# Side chain by side chain: a minibinder for a bacterial amidase

The target is an N-acetylmuramoyl-L-alanine amidase from Burkholderiales, a member of an enzyme family that cuts bacterial cell wall peptidoglycan. Its binding site combines beta strands available for backbone pairing, a largely hydrophobic helix face and neighboring loops.

The target sequence, possibly one domain of the enzyme: MFQSYGRANANGAHFLVAKGGVIYQTASVFRTTRHVGKIKARCLAEHRCTPAEMAQYGKFSPDTTNRLEMSKSVPQRYPSNFDSIGVELVGRCRLPAHIKMPVNLTDIQKNVFMEKFGVYDAVTSAQQSSLQFLLRGLLDTLRIPLKEVHRHPEVSYKQKTEASTAAW

The starting binder, 80 residues long: MQSIIISLPEKDIELAKKFPKEVGISDDDFDSPEPLAIIKLDGSVEILSKNPNDFSSKAKTFPQAFVAQITGDPKKLKLD

This is the structural model for those sequences.
Amino acid sequence: MFQSYGRANANGAHFLVAKGGVIYQTASVFRTTRHVGKIKARCLAEHRCTPAEMAQYGKFSPDTTNRLEMSKSVPQRYPSNFDSIGVELVGRCRLPAHIKMPVNLTDIQKNVFMEKFGVYDAVTSAQQSSLQFLLRGLLDTLRIPLKEVHRHPEVSYKQKTEASTAAW
Amino acid sequence: MQSIIISLPEKDIELAKKFPKEVGISDDDFDSPEPLAIIKLDGSVEILSKNPNDFSSKAKTFPQAFVAQITGDPKKLKLD
């Protein structure tokens, strides 16, 4: 099986919540899917790095930061693909109506522009209800504390508005 | 897609060490995903996969118990 590992593996999740609130299970929660990406330094976000960690993380790219974090265990680091469950809410990053994409941008420049100016769709009320139902079941079943539920941009280098309107 | 990431404790990772075939979906704005199951808010699960060896059928003990726990129905948790 040699079909596009990069694409298929980069875009999986365990659950998908449609805009109408339908909950699809797309993988067993005990399988690894690709839903995280490179992780950020959790001690930086939580203001608890040791002085040695502070010296290291101020100098490093996302690639190197991820490698250093992967030497740690959850919850000292954020979860990666193999030690987390991914829940995806249907929604797109869109430009606000008053902001227009400049012409003649390369694909890379378009991505940078969307990163800066894009806003993800607000979750629907149906998605919000289904998310809370799903999280209640998962957290109770697996005895996961609420503090271990994260929006994607908290964990990884993603557009800042992703999942920002989801609540639990 | 907008992702919510939930940490798994290390002990639950040991349960996941068996690596069945990966089943995923495309991440673009899809109107018609190819899911394995629908989880209904009344606690029932509709199996959509046509492959009897999918995680639901092979993990009849785990996915069924897990689904039952998600729904709050203790009778669906009886695997032992």
């Amino acid at each position: 099986m040699f079909q596009s590992y990069g694409r298929a593996n980069a875009n999986g999740a365990h659950f998908l919540v449609a805009k109408g609130g339908v909950i699809y299970q797309t993988a067993s929660v005990f399988r690894t899917t690709r839903h995280v990406g490179k992780i950020k330094a959790r001690c930086l976000a939580e203001h608890r790095c040791t002085p040695a960690e502070m010296a290291q993380y101020g100098k490093f790219s996302p690639d190197t930061t991820n490698r250093l974090e992967m030497s740690k265990s959850v919850p000292q680091r954020y979860p990666s693909n193999f030690d987390s469950i991914g829940v995806e809410l249907v929604g797109r990053c869109r430009l606000p109506a008053h902001i227009k994409m400049p012409v003649n941008l390369t694909d890379i420049q378009k991505n940078v522009f969307m990163e800066k100016f894009g806003v993800y769709d607000a979750v629907t009320s149906a998605q919000q209800s289904s998310l809370q139902f799903l999280l209640r079941g998962l957290l109770d079943t697996l005895r996961i504390p609420l503090k271990e539920v994260h929006r994607h941009p908290e964990v990884s280098y993603k557009q800042k508005t992703e999942a920002s309107t989801a609540a639990w | 897609m907008q992702s919510i990431i939930i940490s798994l404790p290390e002990k639950d990772i040991e349960l996941a060490k068996k690596f069945p075939k990966e089943v995923g979906i495309s991440d673009d704005d899809f109107d018609s995903p190819e899911p394995l199951a629908i989880i209904k808010l009344d606690g029932s699960v509709e199996i959509l996969s046509k492959n009897p060896n999918d995680f639901s059928s092979k993990a009849k003990t785990f996915p069924q118990a897990f689904v039952a726990q998600i729904t709050g129905d203790p009778k669906k948790l009886k695997l032992d």

All structures and binding effects described here are predicted, not measured. Each design modifies the parent sequence, meaning the best one so far, and is compared with it.

## 1. Ala16 to Leu and Val67 to Met

Ala16, in the binder's first helix, rests against target Phe30, while Val67, in the second, has no steady target contact. The thing to know about this pair is that it leaves predicted binding about the same. Leu16 still meets Phe30 and Met67 only grazes target Val29, so the added bulk seems to find little new surface. Neither is kept.

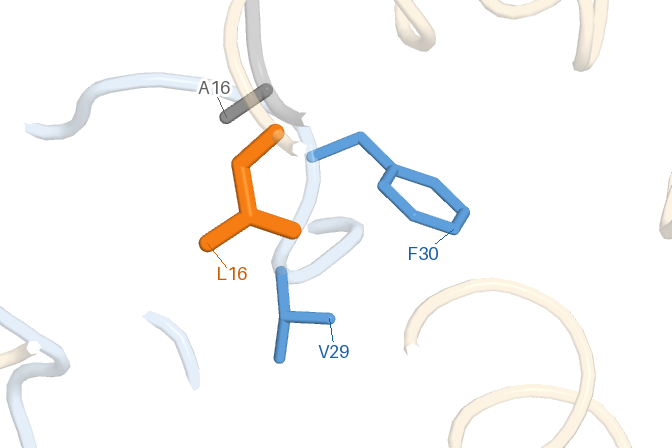
Ala16 to Leu, with the old side chain gray, the new one orange, and target Val29 and Phe30 blue. In every panel, a dashed line is a polar contact in that particular model; the text follows the consensus of the predictions, so the two can differ.

## 2. Ser7 to Gln

Ser7, in the binder's first strand, touches target Pro79 and hydrogen-bonds to Glu148 through both backbone and side chain. Given Gln here, the design is expected to roughly equal the parent sequence. Gln7 reaches target Val74 and Pro75 but loses the side-chain bond, plausibly an even trade. Ser7 stays.

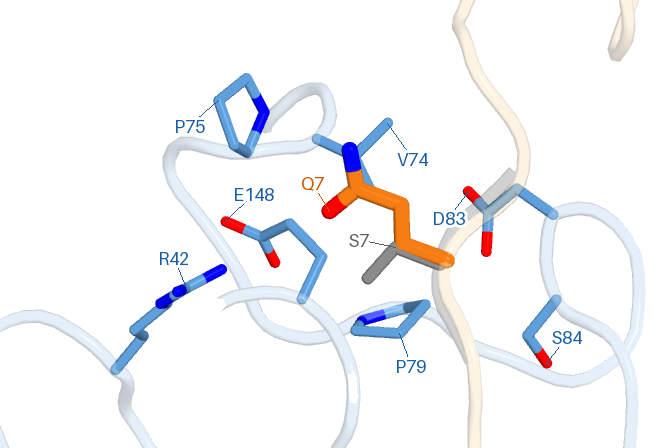
Ser7 to Gln, near target Val74, Pro75, Pro79 and Glu148.

## 3. Leu36 to Ile and Gln69 to Met

Leu36, in the binder's second strand, pairs with the backbone of target Gln25 and touches Thr26. Gln69, in the second helix, has no regular partner on the target. The predicted verdict: little effect. Ile36 preserves the pairing, and both new side chains meet Gln25 while binder Phe55 loses it, suggesting that packing is largely redistributed. Neither carries forward.

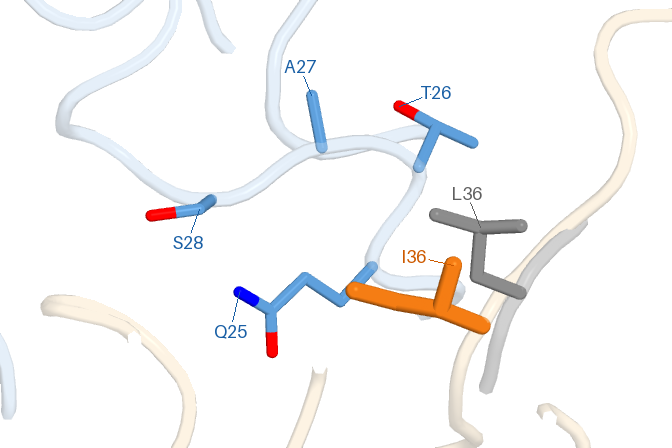
Leu36 to Ile, beside target Gln25, Thr26, Ala27 and Ser28.

## 4. Gly24 to Tyr

Gly24 sits in a binder loop without lasting target contact. Per the model, Tyr here probably leaves recognition of the target intact. The ring finds no stable partner either, which may be why it adds nothing. Gly24 remains.

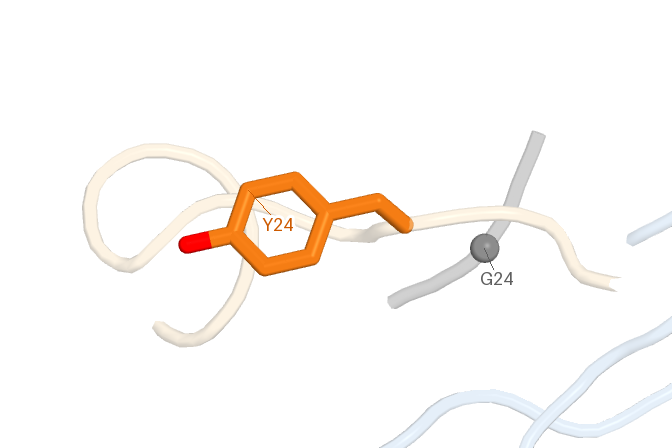
Gly24 to Tyr, with the old binder laid onto the new pose and no target residue close enough to draw.

## 5. Pro35 to Val

Pro35, just before the binder's second strand, lies against target Tyr24. The Val variant's predicted affinity sinks below that of the parent sequence. Its placement on the target is too uncertain to read contacts from. Proline restricts the backbone and may help position the strand, but that is conjecture. Pro35 stays.

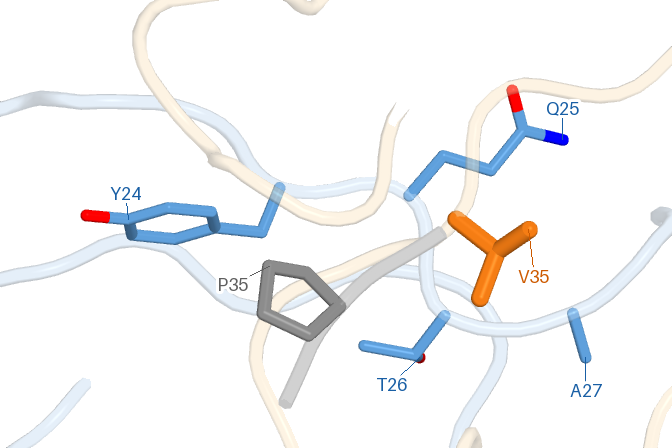
Pro35 to Val, laid onto the earlier design's pose beside target Tyr24, Gln25, Thr26 and Ala27.

## 6. Phe66 to Leu

Phe66, in the binder's second helix, sits among target Val29, Leu138, Thr141 and Leu142. The thing to know about Leu here is that it greatly strengthens the predicted interaction.

Leu66 keeps all those partners but Leu142. Nearby, binder Phe62 reaches target Phe15, and binder Gln69 touches target Ser28 and hydrogen-bonds to the Val29 backbone, although binder Ala16 and Ile39 lose some packing. A smaller, still hydrophobic side chain may let the whole helix settle better. This design becomes the parent sequence.

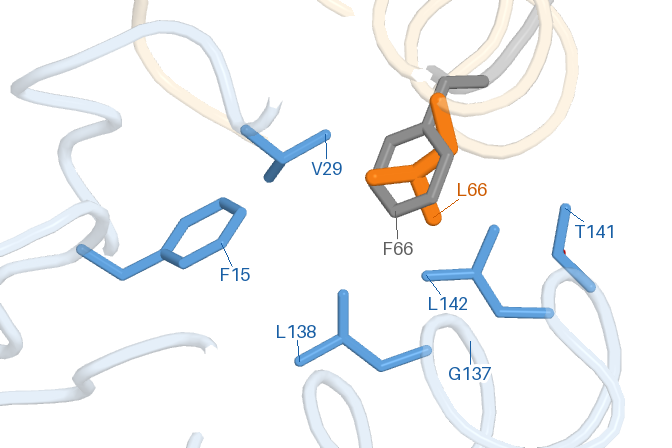
Phe66 to Leu, among target Phe15, Val29, Leu138, Thr141 and Leu142.

## 7. Lys40 to Tyr

Lys40, in the binder's second strand, only brushes target Phe133. Given Tyr here, the design is expected to fall short of the parent sequence in binding. Tyr40 engages Phe133 no better, and binder Ala16 and Ile39 actually regain their lost packing, so the contacts don't explain the decline. Lys40 is retained.

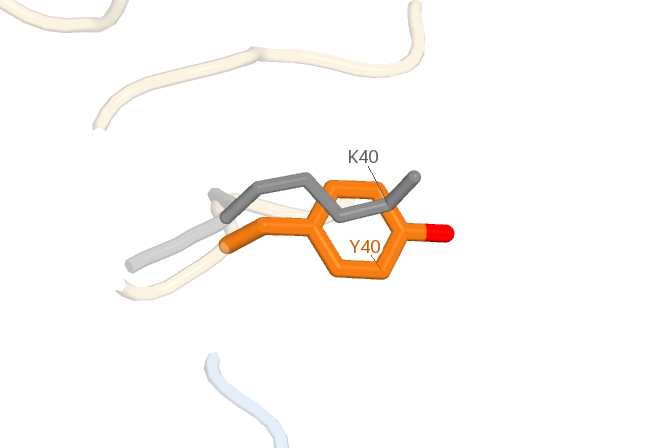
Lys40 to Tyr, with no target residue near enough to show.

## 8. Phe19 to Arg

Phe19, in the binder's first helix, makes no consistent target contact. The predicted effect of Arg on binding: favorable. Arg19 lies against target Phe30. Arginine's long chain and flat, charged tip both suit aromatic rings, which may account for the gain. Arg19 joins the parent sequence.

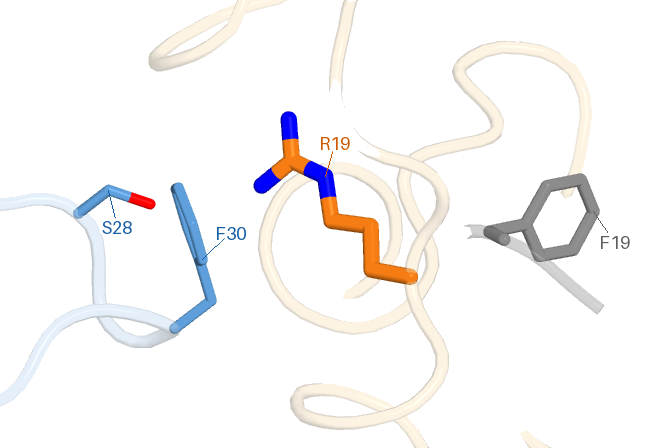
Phe19 to Arg, near target Ser28 and Phe30, with the old binder laid onto the new pose.

## 9. Phe55 to His

Phe55, in a binder loop, leans on target Gln25. Per the model, His here probably impairs recognition of the target. His55 has no steady contact, suggesting that the smaller, more polar ring covers this surface poorly. Phe55 stays.

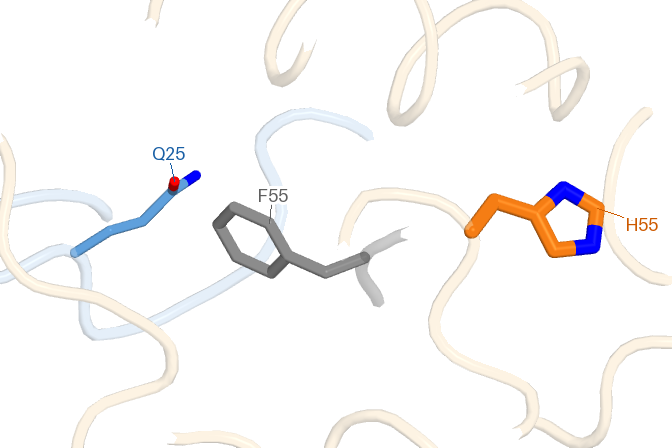
Phe55 to His, beside target Gln25.

## 10. Pro20 to Arg

Pro20, in the binder's first helix, has no lasting hold on the target. The Arg variant's computed affinity rises above that of the parent sequence. Arg20 rests against target Phe30 and hydrogen-bonds to its backbone, while binder Ile25 now meets target Phe30 and Arg31. Arginine's reach and hydrogen-bond donors likely help, and removing proline may also ease the helix. Arg20 carries forward.

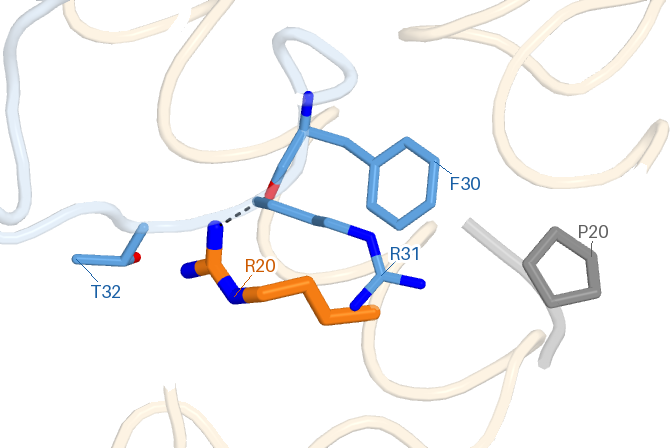
Pro20 to Arg, near target Phe30, Arg31 and Thr32, with the old binder laid onto the new pose.

## 11. Pro33 to Ala

Pro33, in a binder loop, skims target Arg7 and Asn11. The thing to know about Ala here is that it leaves the modelled interaction essentially alone. Ala33 has no steady contact, and changes elsewhere run both ways: binder Asp31 gains a salt bridge to target Arg34, while binder Phe55 loses target Gln25. Proline's light touch apparently matters little. The substitution is not kept.

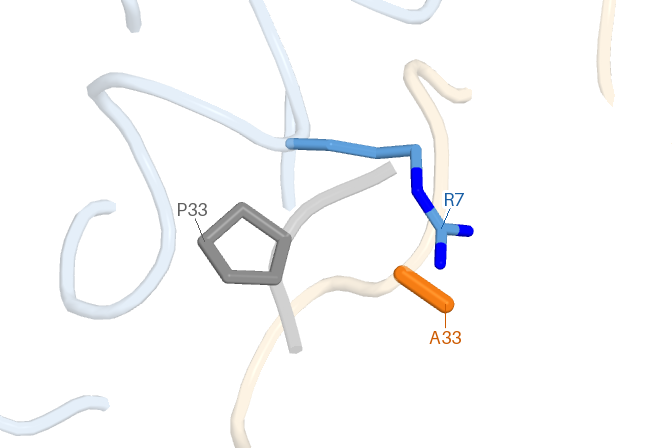
Pro33 to Ala, near target Arg7.

## 12. Ala37 to Arg

Ala37, in the binder's second strand, pairs with the backbone of target Gln25. Given Arg here, the design is expected to bind about as well as the parent sequence. Arg37 adds packing and a hydrogen bond to Gln25, and salt bridges appear elsewhere, but binder Leu36 and Asp54 let go of target Ser28. Gains and losses may cancel. Ala37 remains.

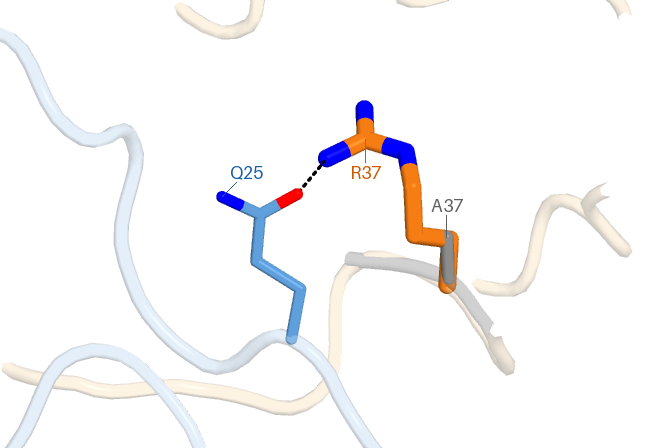
Ala37 to Arg, beside target Gln25.

## 13. Pro9 to Thr and Asp31 to Val

Both positions lie in binder loops, where Pro9 touches target Ile144 and Asp31 has no stable target partner. The predicted verdict on the pair: favorable.

Thr9 keeps the Ile144 contact. Val31 nestles against target Arg31 and pairs with the backbone of Thr32. Binder Asp27 also bonds to Thr32, and binder Arg20 to the backbone of target Phe82, though binder Ile25 loses its packing. Closer pairing of the loops could explain the gain, but neither substitution is tested alone. Both enter the parent sequence.

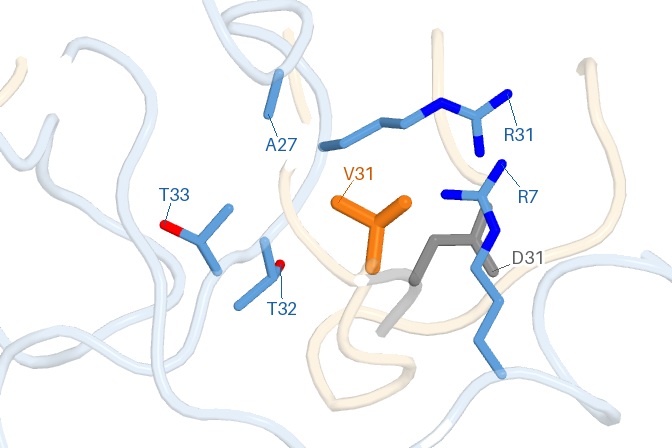
Asp31 to Val, near target Arg31, Thr32 and Thr33.

## 14. Ser3 to Asn

Ser3, in the binder's first strand, hydrogen-bonds through its backbone to target His152 and Glu162. Per the model, Asn here probably leaves recognition unchanged. Asn3 keeps those bonds and adds one to the backbone of target His35, but binder Met1 loses target Leu16, Val90 and Gly91, perhaps offsetting it. Ser3 stays.

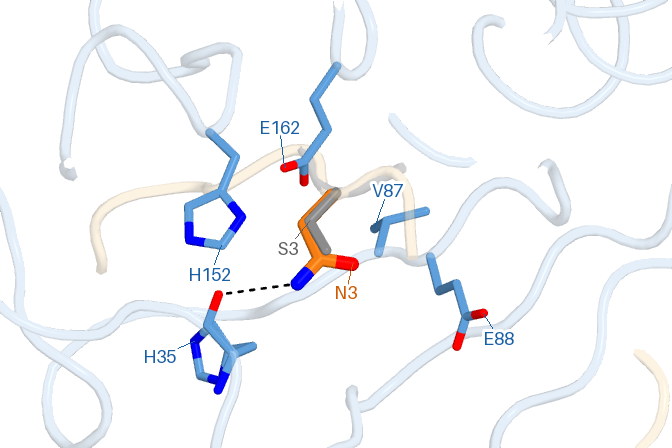
Ser3 to Asn, among target His35, His152 and Glu162.

## 15. Ser7 to Gln

In the current parent sequence, binder Ser7 hydrogen-bonds to target His150 as well as Glu148. The Gln variant's predicted affinity stays about level. As in design 2, Gln7 gives up side-chain hydrogen bonding to reach target Val74 and Pro75, and the preserved backbone pairing may matter more than either. Ser7 is retained.

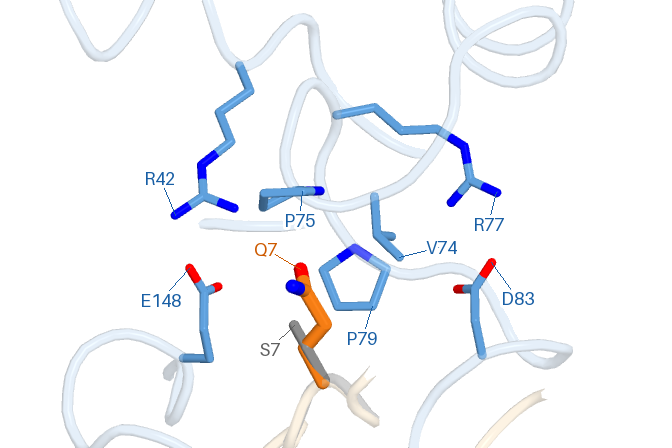
Ser7 to Gln, with target Val74, Pro75, Arg77, Pro79 and Glu148.

## 16. Ile38 to Val

Ile38, in the binder's second strand, contacts target Val22 and Tyr24. The thing to know about Val here is that it hardly alters predicted binding. Val38 loses Val22 but holds Tyr24, and the binder's preceding loop picks up contacts near the target's N-terminus. The shorter branched side chain seems sufficient, but Ile38 stays.

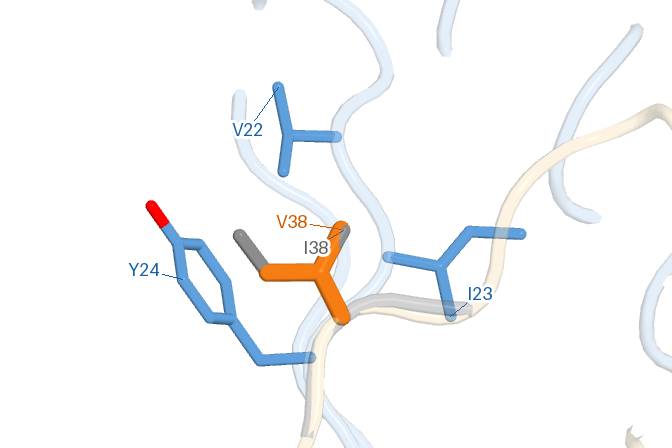
Ile38 to Val, beside target Val22, Ile23 and Tyr24.

## 17. Met1 to Asn

Met1, at the binder's N-terminus, touches target Leu16, Glu88 and Val90 and pairs with the Gly91 backbone. Given Asn here, the design is expected to roughly match the parent sequence. Asn1 loses Leu16 and Val90 but adds hydrogen bonds to Glu88 and Gly91, so polar contacts may stand in for hydrophobic ones. Met1 remains.

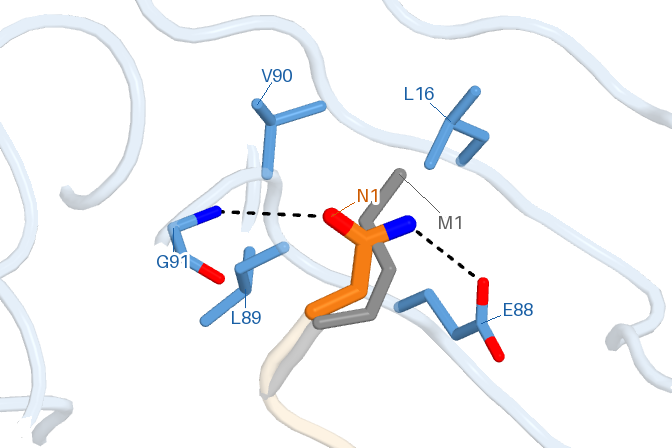
Met1 to Asn, among target Leu16, Glu88, Leu89, Val90 and Gly91.

## What this target wants from a binder

The best sequence overall is design 13, which is predicted to bind far better than the start. It carries Pro9 to Thr, Phe19 to Arg, Pro20 to Arg, Asp31 to Val and Phe66 to Leu.

Its sequence: MQSIIISLTEKDIELAKKRRKEVGISDDDFVSPEPLAIIKLDGSVEILSKNPNDFSSKAKTFPQALVAQITGDPKKLKLD

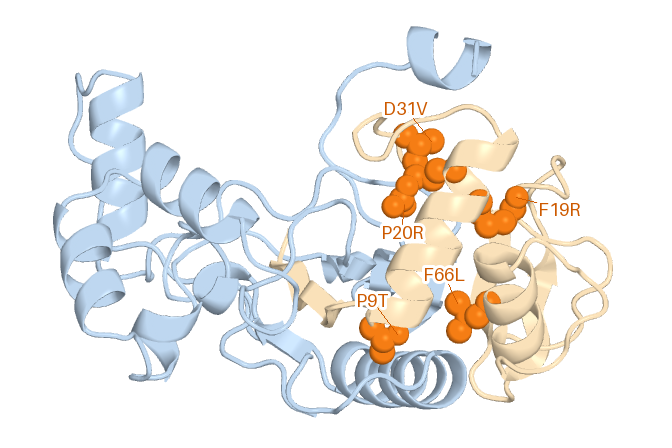
The final complex, with the target pale blue, the binder pale orange and side chains that differ from the start as orange spheres.

The predictions favor a binder built on strand pairing. Binder residues 1 to 8 hydrogen-bond along the target's backbone, with hydrophobic Ile4 against target Leu131 and Trp168, and Ile6 against Leu135 and Val149. Binder residues 36 to 39 pair with target Ile23 and Gln25. The substitutions tried in these stretches preserve the pairing and change predicted binding little, even when they add contacts.

Beyond the strands, the predictions most strongly favor Leu over the bulkier Phe at binder position 66, facing target Val29, Leu138 and Thr141. They also favor long Arg side chains at positions 19 and 20, around target Phe30, and the combination of Thr9 and Val31 in the binder's loops. They argue against replacing binder Pro35 with Val, Lys40 with Tyr, or the hydrophobic ring of Phe55 with the more polar His.